How does a binder grip a surface made of exposed strands and proline-bearing loops? This site, on a CHRD domain-containing protein from Deinococcus, mixed nonpolar side chains, which favor burial, with a histidine and backbone groups that need hydrogen-bond partners once water is displaced. Every structure and outcome here came from prediction rather than measurement, and real binding may differ.

The target sequence, possibly one domain of the protein: MMKRNVVLGVVAASVLSACTMMGQPRTLAFKHNPTPADPMAAGTAMVMTKADGMVTTTLTLTGLTPGKTYASHYHAFGPDSNTDPCASNGPVTVGFPPFTADASGRGTTSVTNEMAKIAGDLGAYINVHHGDALSVVPVCAPIKMTKG

The starting design, a 93-residue minibinder: DDELDEESEKELEKYLKEFMRFMKERVKDEDKKEFKEFFKENGPGIIKLFRNEFKLFLKADNEDEFKEWFRAFQEVTLKEFKKFLEERRKKKQ

Here is the predicted structure of the unmutated complex.
């Protein structure tokens, strides 16, 4: 009976669609700021929203200075730009654990927090700073956050 | 460049004391010399990073998230000390 198979397929598809949407990672590229620091720095932020509303963000960076310690933060979209979160000078919301670039210039860090603490309605951005000089920001990832 | 007022400096010092207590509680007596060497080598950078983070979260009026970061900072620093110990053991071999 094809009708019974269609009903089972619809139920399975609905469950898979919900799980896929909740577990689907969102990958965002870091863009390089107009600075000579770490000129080859690049990478991604992988943002995974779980069913319970917790968000895990993992940064993977390359082209960093080997042995240098970095700091990274979410910032809320700030008042200094209407269009570019990375230029908006927003307040820090959530901090990543500091990390040190390995001998190949690679670095990674991860943080888990509530979506509401990460960003407001206007969005957010992620800065990667030199750990000893927060004004040195080689890369930034602008992030449009959907309020849950 | 924002300077901290006296009350904020006292709060920062309170966190620094808590950080040092966390580290000292987790360092074996046999590793005490290496712990002193680790902080001689890395201490100024660690303190500068910590101070900068405290200022940033203070400006954002977000102490709860600073405390979350602080817990992660403690664990990361302990991990870096363990790496320092392993590097010292390799050089002595």
């Amino acid at each position: 009976m094809m009708k019974r198979n269609v009903v089972l397929g619809v139920v399975a598809a609905s469950v898979l669609s919900a799980c896929t949407m909740m577990g689907q990672p969102r990958t965002l590229a870091f863009k390089h700021n107009p600075t000579p620091a770490d000129p080859m720095a690049a990478g991604t932020a992988m943002v995974m929203t779980k069913a319970d509303g917790m968000v895990t963000t993992t940064l993977t960076l390359t082209g960093l200075t080997p042995g240098k310690t970095y700091a990274s933060h979410y910032h809320a979209f700030g008042p200094d730009s209407n269009t570019d979160p990375c230029a908006s000078n927003g307040p820090v919301t959530v901090g990543f654990p500091p990390f040190t670039a390995d001998a190949s210039g690679r670095g990674t860090t991860s943080v888990t927090n509530e979506m509401a603490k990460i960003a407001g309605d206007l969005g957010a951005y992620i800065n990667v700073h030199h750990g000893d000089a927060l004004s040195v920001v080689p890369v930034c990832a602008p992030i449009k956050m959907t309020k849950g | 460049d924002d300077e901290l007022d006296e009350e904020s400096e006292k709060e920062l010092e309170k966190y620094l004391k808590e950080f040092m207590r966390f580290m000292k509680e987790r360092v074996k007596d046999e590793d005490k010399k290496e712990f002193k060497e680790f902080f001689k080598e890395n201490g100024p950078g660690i303190i500068k990073l910590f101070r900068n983070e405290f200022k940033l979260f203070l400006k954002a009026d977000n102490e709860d998230e600073f405390k979350e970061w602080f817990r992660a900072f403690q664990e990361v620093t302990l991990k870096e000390f363990k790496k320092f110990l392993e590097e010292r053991r390799k050089k002595k071999q």

On the binder's second helix, K48, L49 and N52 met the target loop from G131 to L134, E53 and L56 lay against target H73, and F57 and A60 covered target V92. In the binder's next loop, N62 hydrogen-bonded to the backbone of target T93. On the third helix, W69, A72 and F73 rested along target G95 to P98, while E65 reached target N113 and K117. Each variant carried mutations in the baseline, the best binder design up to that point.

L56→M + A60→F scored below the starting design. Leucine had spanned target H73 and L134, whereas methionine turned to target V92, and the new phenylalanine covered target P91 as well as V92. Binder E68 also gained bonds to target N113 and K117. Losing the leucine's packing may have outweighed these additions, though neither mutation was tested alone.

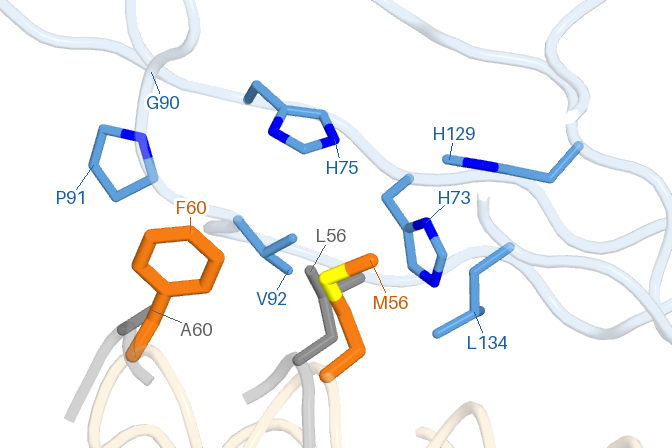
L56→M + A60→F near target H73, P91, V92 and L134, with old side chains gray, new ones orange and target residues blue. Dashes in these pictures mark polar contacts in a single prediction; the text follows the consensus of the predictions, so the two can differ.

L49→I was predicted to weaken binding. Leucine had touched target P98 and G131; isoleucine kept the glycine but exchanged the proline for target T69. Because the two side chains are isomers, shape was the likely cause: branching nearer the backbone may have put the proline out of reach.

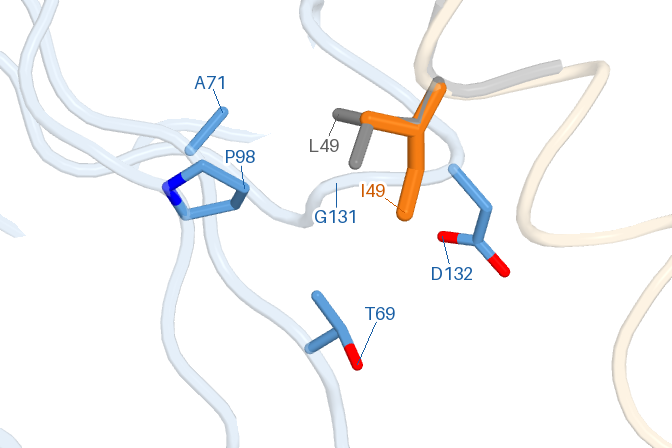
L49→I among target T69, P98 and G131.

L49→V + L56→V + A60→V + A72→W gave a large predicted loss. The binder could not be placed reliably, so its new contacts were unknown. Shortening both leucines may have left gaps, while enlarging both alanines may have crowded target V92 and P97.

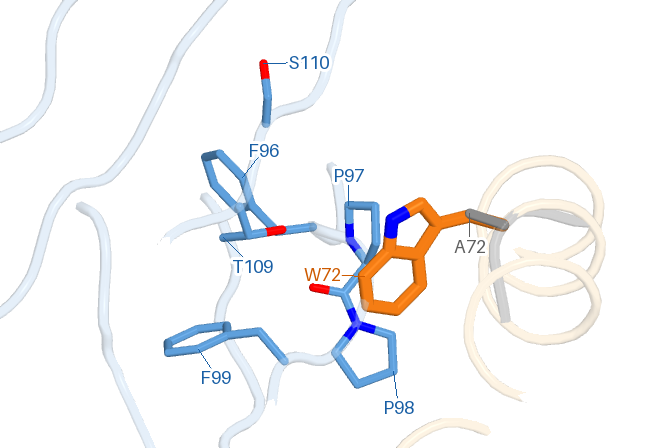
A72→W, overlaid on the baseline pose, beside target F96, P97 and P98.

N52→H + A72→G scored far below the baseline. The original residues had rested on target L134 and P97, respectively, and no dependable arrangement emerged without them. A bulkier ring beside the target loop, or a helix loosened by glycine, could have been responsible.

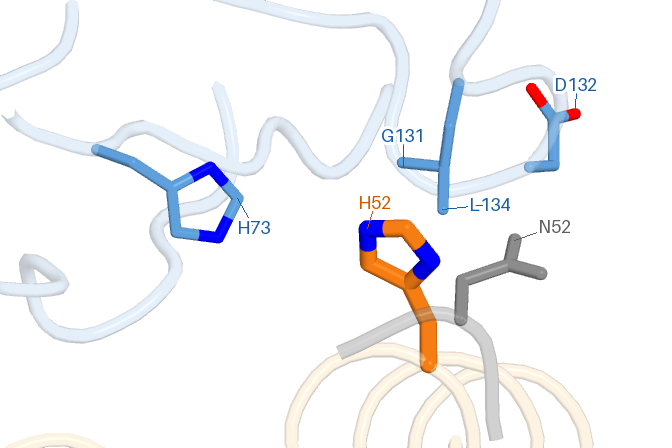
N52→H near target G131, D132 and L134.

F57→P + W69→F made a much poorer predicted binder, with no settled position on the target. F57 had covered target V92, and proline tends to disrupt helices. W69 had lain on target G95 and P98 and hydrogen-bonded to the backbone of target F96, a bond that a phenylalanine side chain cannot donate. Either change might have sufficed.

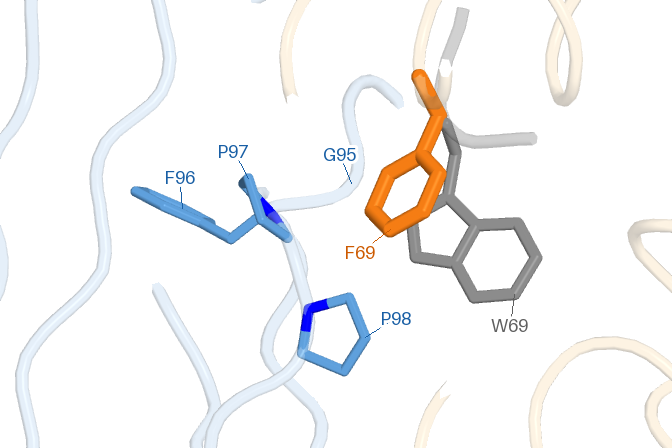
W69→F beside target G95, F96, P97 and P98.

E68→K brought a predicted gain and became the baseline. On the third helix, glutamate had made no lasting target contact, and lysine only grazed target N113. Binder E65 actually lost its salt bridge to target K117, so the contacts did not explain the improvement.

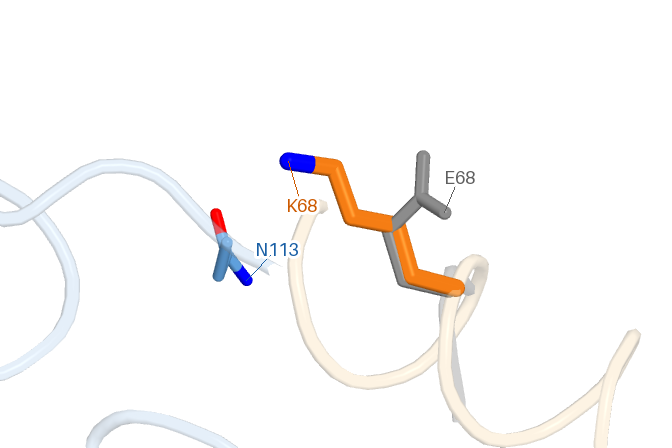
E68→K next to target N113.

L49→V + E53→L + L56→T + A72→G was predicted to weaken binding greatly. Its placement was uncertain, but leucine could not have reproduced the hydrogen bond from E53 to target H73. The other mutations trimmed side chains that had covered target V92, P97 and P98, so polar pairing and nonpolar burial probably suffered together.

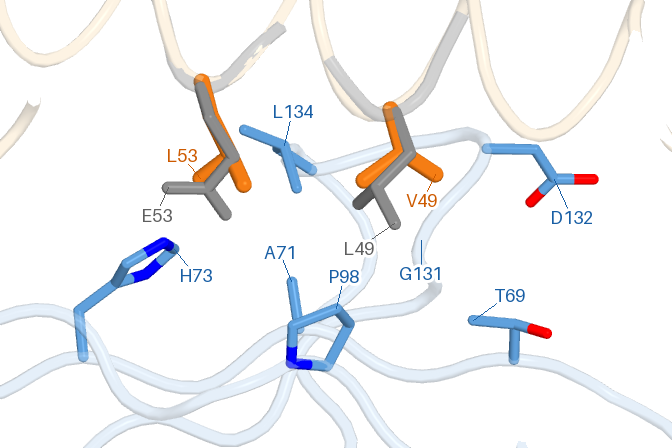
L49→V + E53→L, overlaid on the baseline pose, near target H73, P98 and G131.

F50→L + E80→N scored above the baseline, and both mutations were carried forward. Position 50, on the second helix, had no persistent target contact before or after. On the third helix, N80 brushed target T100, where glutamate had held no contact, and elsewhere binder L56 regained its packing against target L134. A subtle settling of the helices was plausible, but neither mutation could be credited separately.

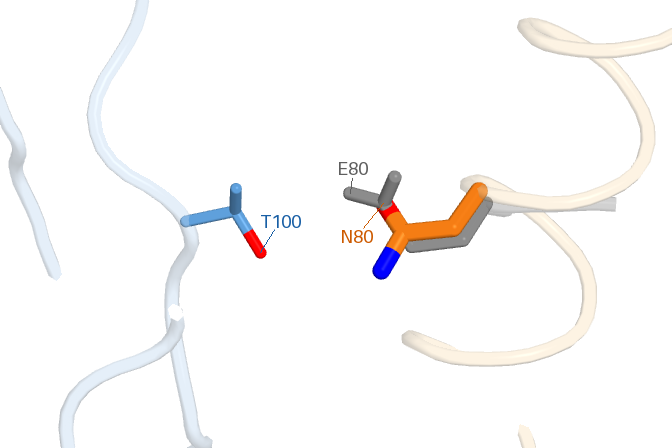
E80→N beside target T100.

With E53→Y + L56→V + A60→T + F73→M came a large predicted loss, and the geometry of the complex was unresolved. E53 had hydrogen-bonded to target H73, while L56 had bridged target H73, V92 and L134. A bulky tyrosine beside a shorter valine may have spoiled that fit, although the changes facing target V92 and P98 could also have contributed.

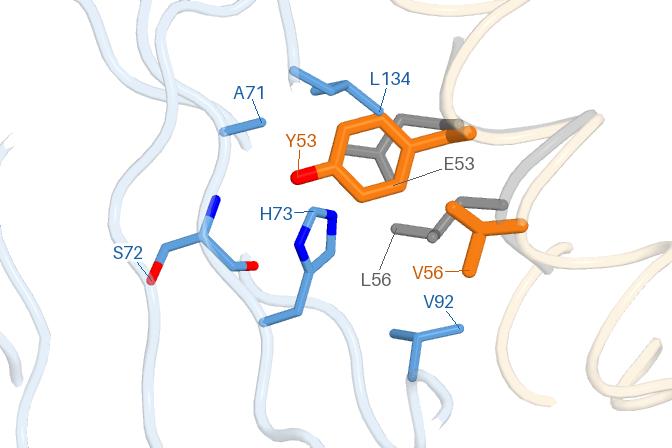
E53→Y + L56→V, overlaid on the baseline pose, near target H73, V92 and L134.

N42→K + A60→S scored about level with the baseline and was not kept. Position 42 stayed out of steady contact. Serine retained alanine's packing on target V92, added target P91, and hydrogen-bonded to the V92 backbone, as binder N62 now did too. New hydrogen bonds need not bring a net gain, since polar groups give up water to form them.

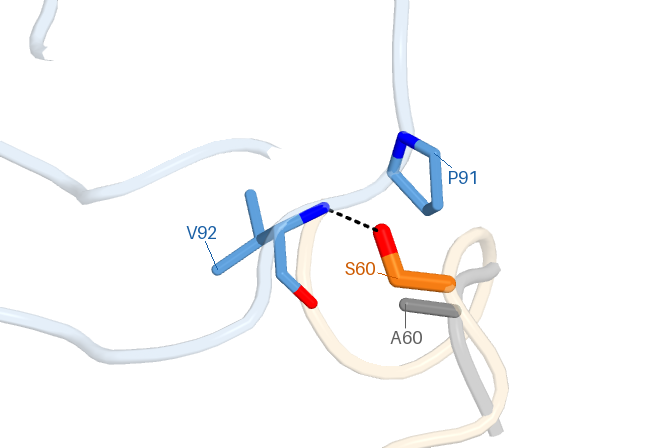
A60→S against target P91 and V92.

K48→F + F73→L was a far poorer predicted binder, and no trustworthy complex resulted. Lysine had lain against target D132, an acidic neighbor that probably suited it better than it would an aromatic ring. F73 had only skimmed target P98, but might also have supported the binder's own fold.

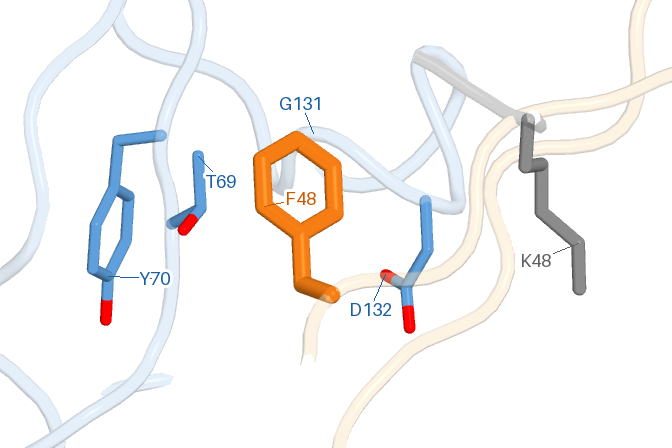
K48→F, overlaid on the baseline pose, near target G131 and D132.

N62→F on its own scored far below the baseline. Phenylalanine still touched target T93 but could not make asparagine's hydrogen bond to its backbone. Farther away, binder N52 lost a bond to the backbone of target G131, and binder L56 lost target L134. This suggested that the loop's hydrogen bond helped to align the whole second helix.

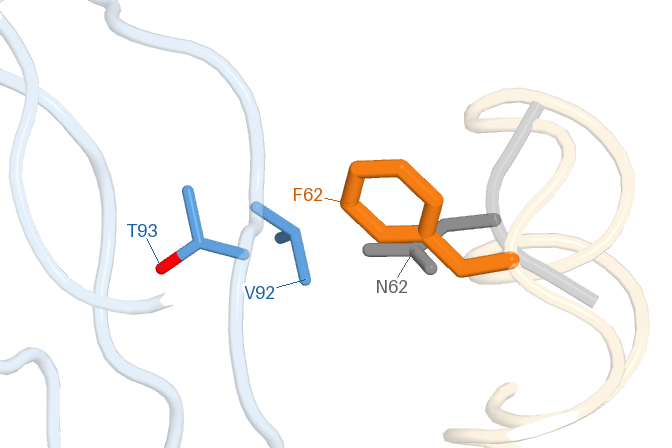
N62→F beside target V92 and T93.

K48→R + F73→R produced a large predicted loss and left the binding mode unclear. Arginine preserved the positive charge facing target D132, whereas at position 73 it replaced a nonpolar ring near target P98. Burying that second charge seemed the likelier problem, but the pair could not establish it.

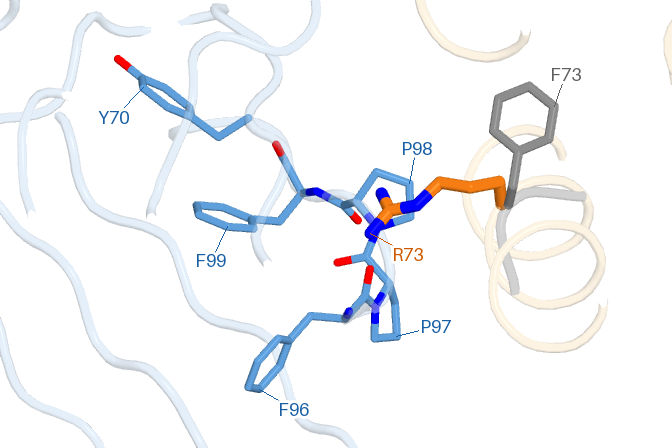
F73→R, overlaid on the baseline pose, near target F96, P97 and P98.

K48→R + N52→Y + N62→D + E65→K was predicted to weaken binding sharply. No reliable contacts could be read. In the baseline, N52 and N62 had bonded to the backbones of target G131 and T93, and E65 to target N113. Aspartate lacks asparagine's donor group, and lysine at 65 might have repelled target K117, so several polar links were at risk together.

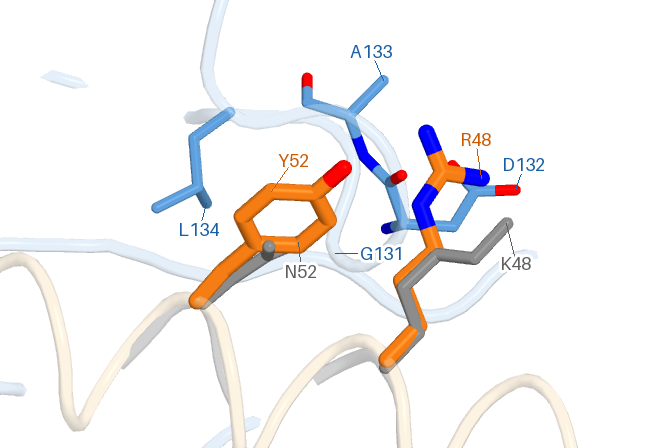
N52→Y + K48→R, overlaid on the baseline pose, along target G131 to L134.

K48→R + K68→N + F73→G + N80→F also scored far below the baseline, without a well-defined complex. K48 had rested on target D132, and the other residues had only lightly met target N113, P98 and T100. Glycine at 73 may have left a cavity and loosened the third helix, harming the fold more than any single contact.

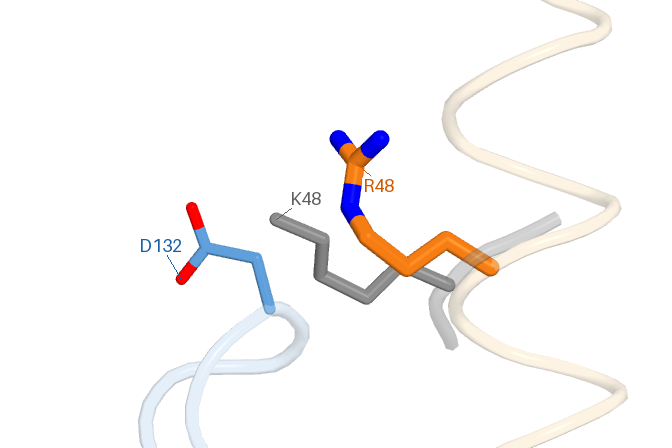
K48→R next to target D132.

A60→G + K68→L + V76→I + N80→M made a much poorer predicted binder, whose orientation remained in doubt. Glycine removed the methyl group that had met target V92, and isoleucine enlarged a valine already seated on target P98. A gap at one spot and crowding at the other offered one possible explanation.

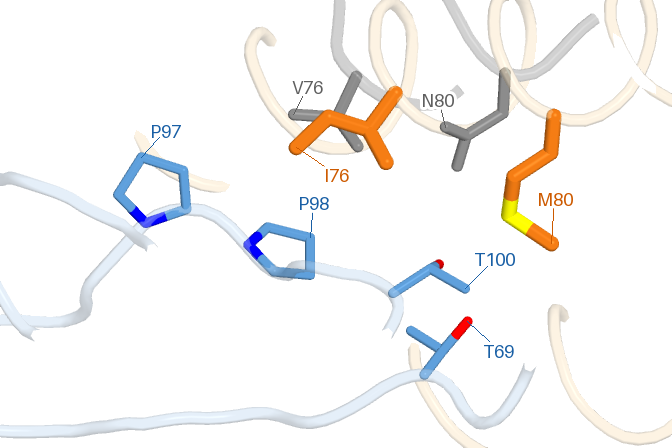
V76→I + N80→M near target P97, P98 and T100.

L16→V + A60→S + E63→M + A72→S was predicted to strengthen binding and became the baseline. S60 again added target P91 and a bond to the backbone of target V92, which binder N62 also engaged. S72 sat on target P97 as alanine had, and positions 16 and 63 made no steady target contact in either form. Since A60→S had brought no gain alongside N42→K, its companions probably mattered, perhaps through the binder's fold.

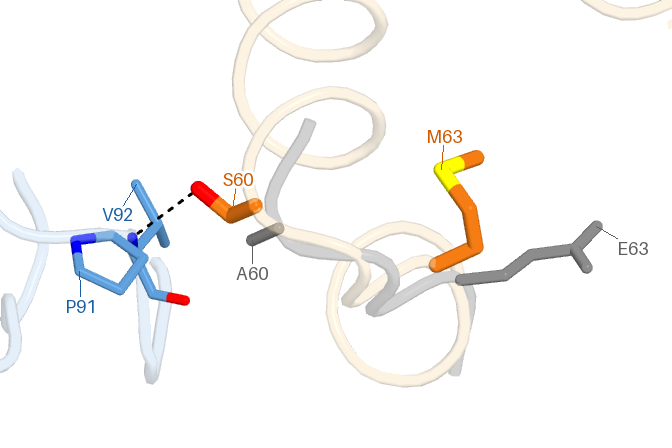
A60→S + E63→M with target P91 and V92.

That variant was the best overall, scoring far above the start with a confidently predicted interface. It carried L16→V + F50→L + A60→S + E63→M + E68→K + A72→S + E80→N.

Its sequence: DDELDEESEKELEKYVKEFMRFMKERVKDEDKKEFKEFFKENGPGIIKLLRNEFKLFLKSDNMDEFKKWFRSFQEVTLKNFKKFLEERRKKKQ

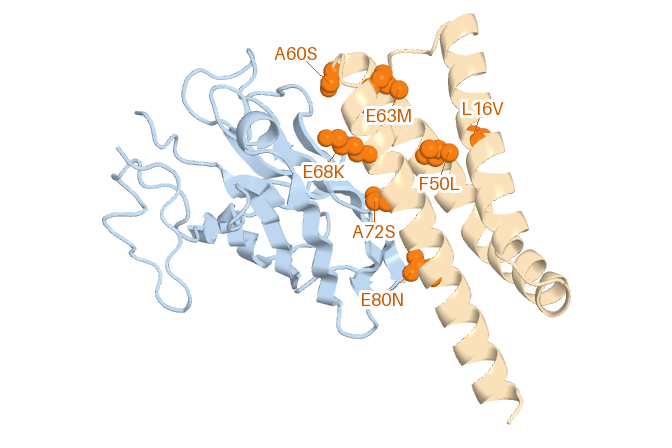
The final complex, with the target pale blue, the binder pale orange and the side chains that differ from the start as orange spheres.

The predictions favored a binder that combined fitted nonpolar packing with hydrogen bonds to the target's backbone. The packing came from L49 on target P98 and G131, L56 and F57 around target H73 and V92, and W69 and V76 on target P98. Binder N52 bonded to the backbone of target G131, S60 to that of V92, N62 to those of V92 and T93, and W69 to that of F96. Glutamates completed the interface, E53 pairing with target H73 and E65 with target N113 and, once more, K117. Small residues, alanine or serine, suited binder positions 60 and 72, and lysine was favored over glutamate at 68 despite ending near the like charge of target K117.

The clearest things to avoid, each shown by a single mutation, were phenylalanine in place of the amide at binder position 62 and the β-branched isoleucine at 49. Combined mutations argued more tentatively against glycine or proline in the contacting helices, shortening L56, and replacing K48, N52, E53 or F73. The predicted gains came from preserving the central contacts while adjusting small or peripheral residues around them.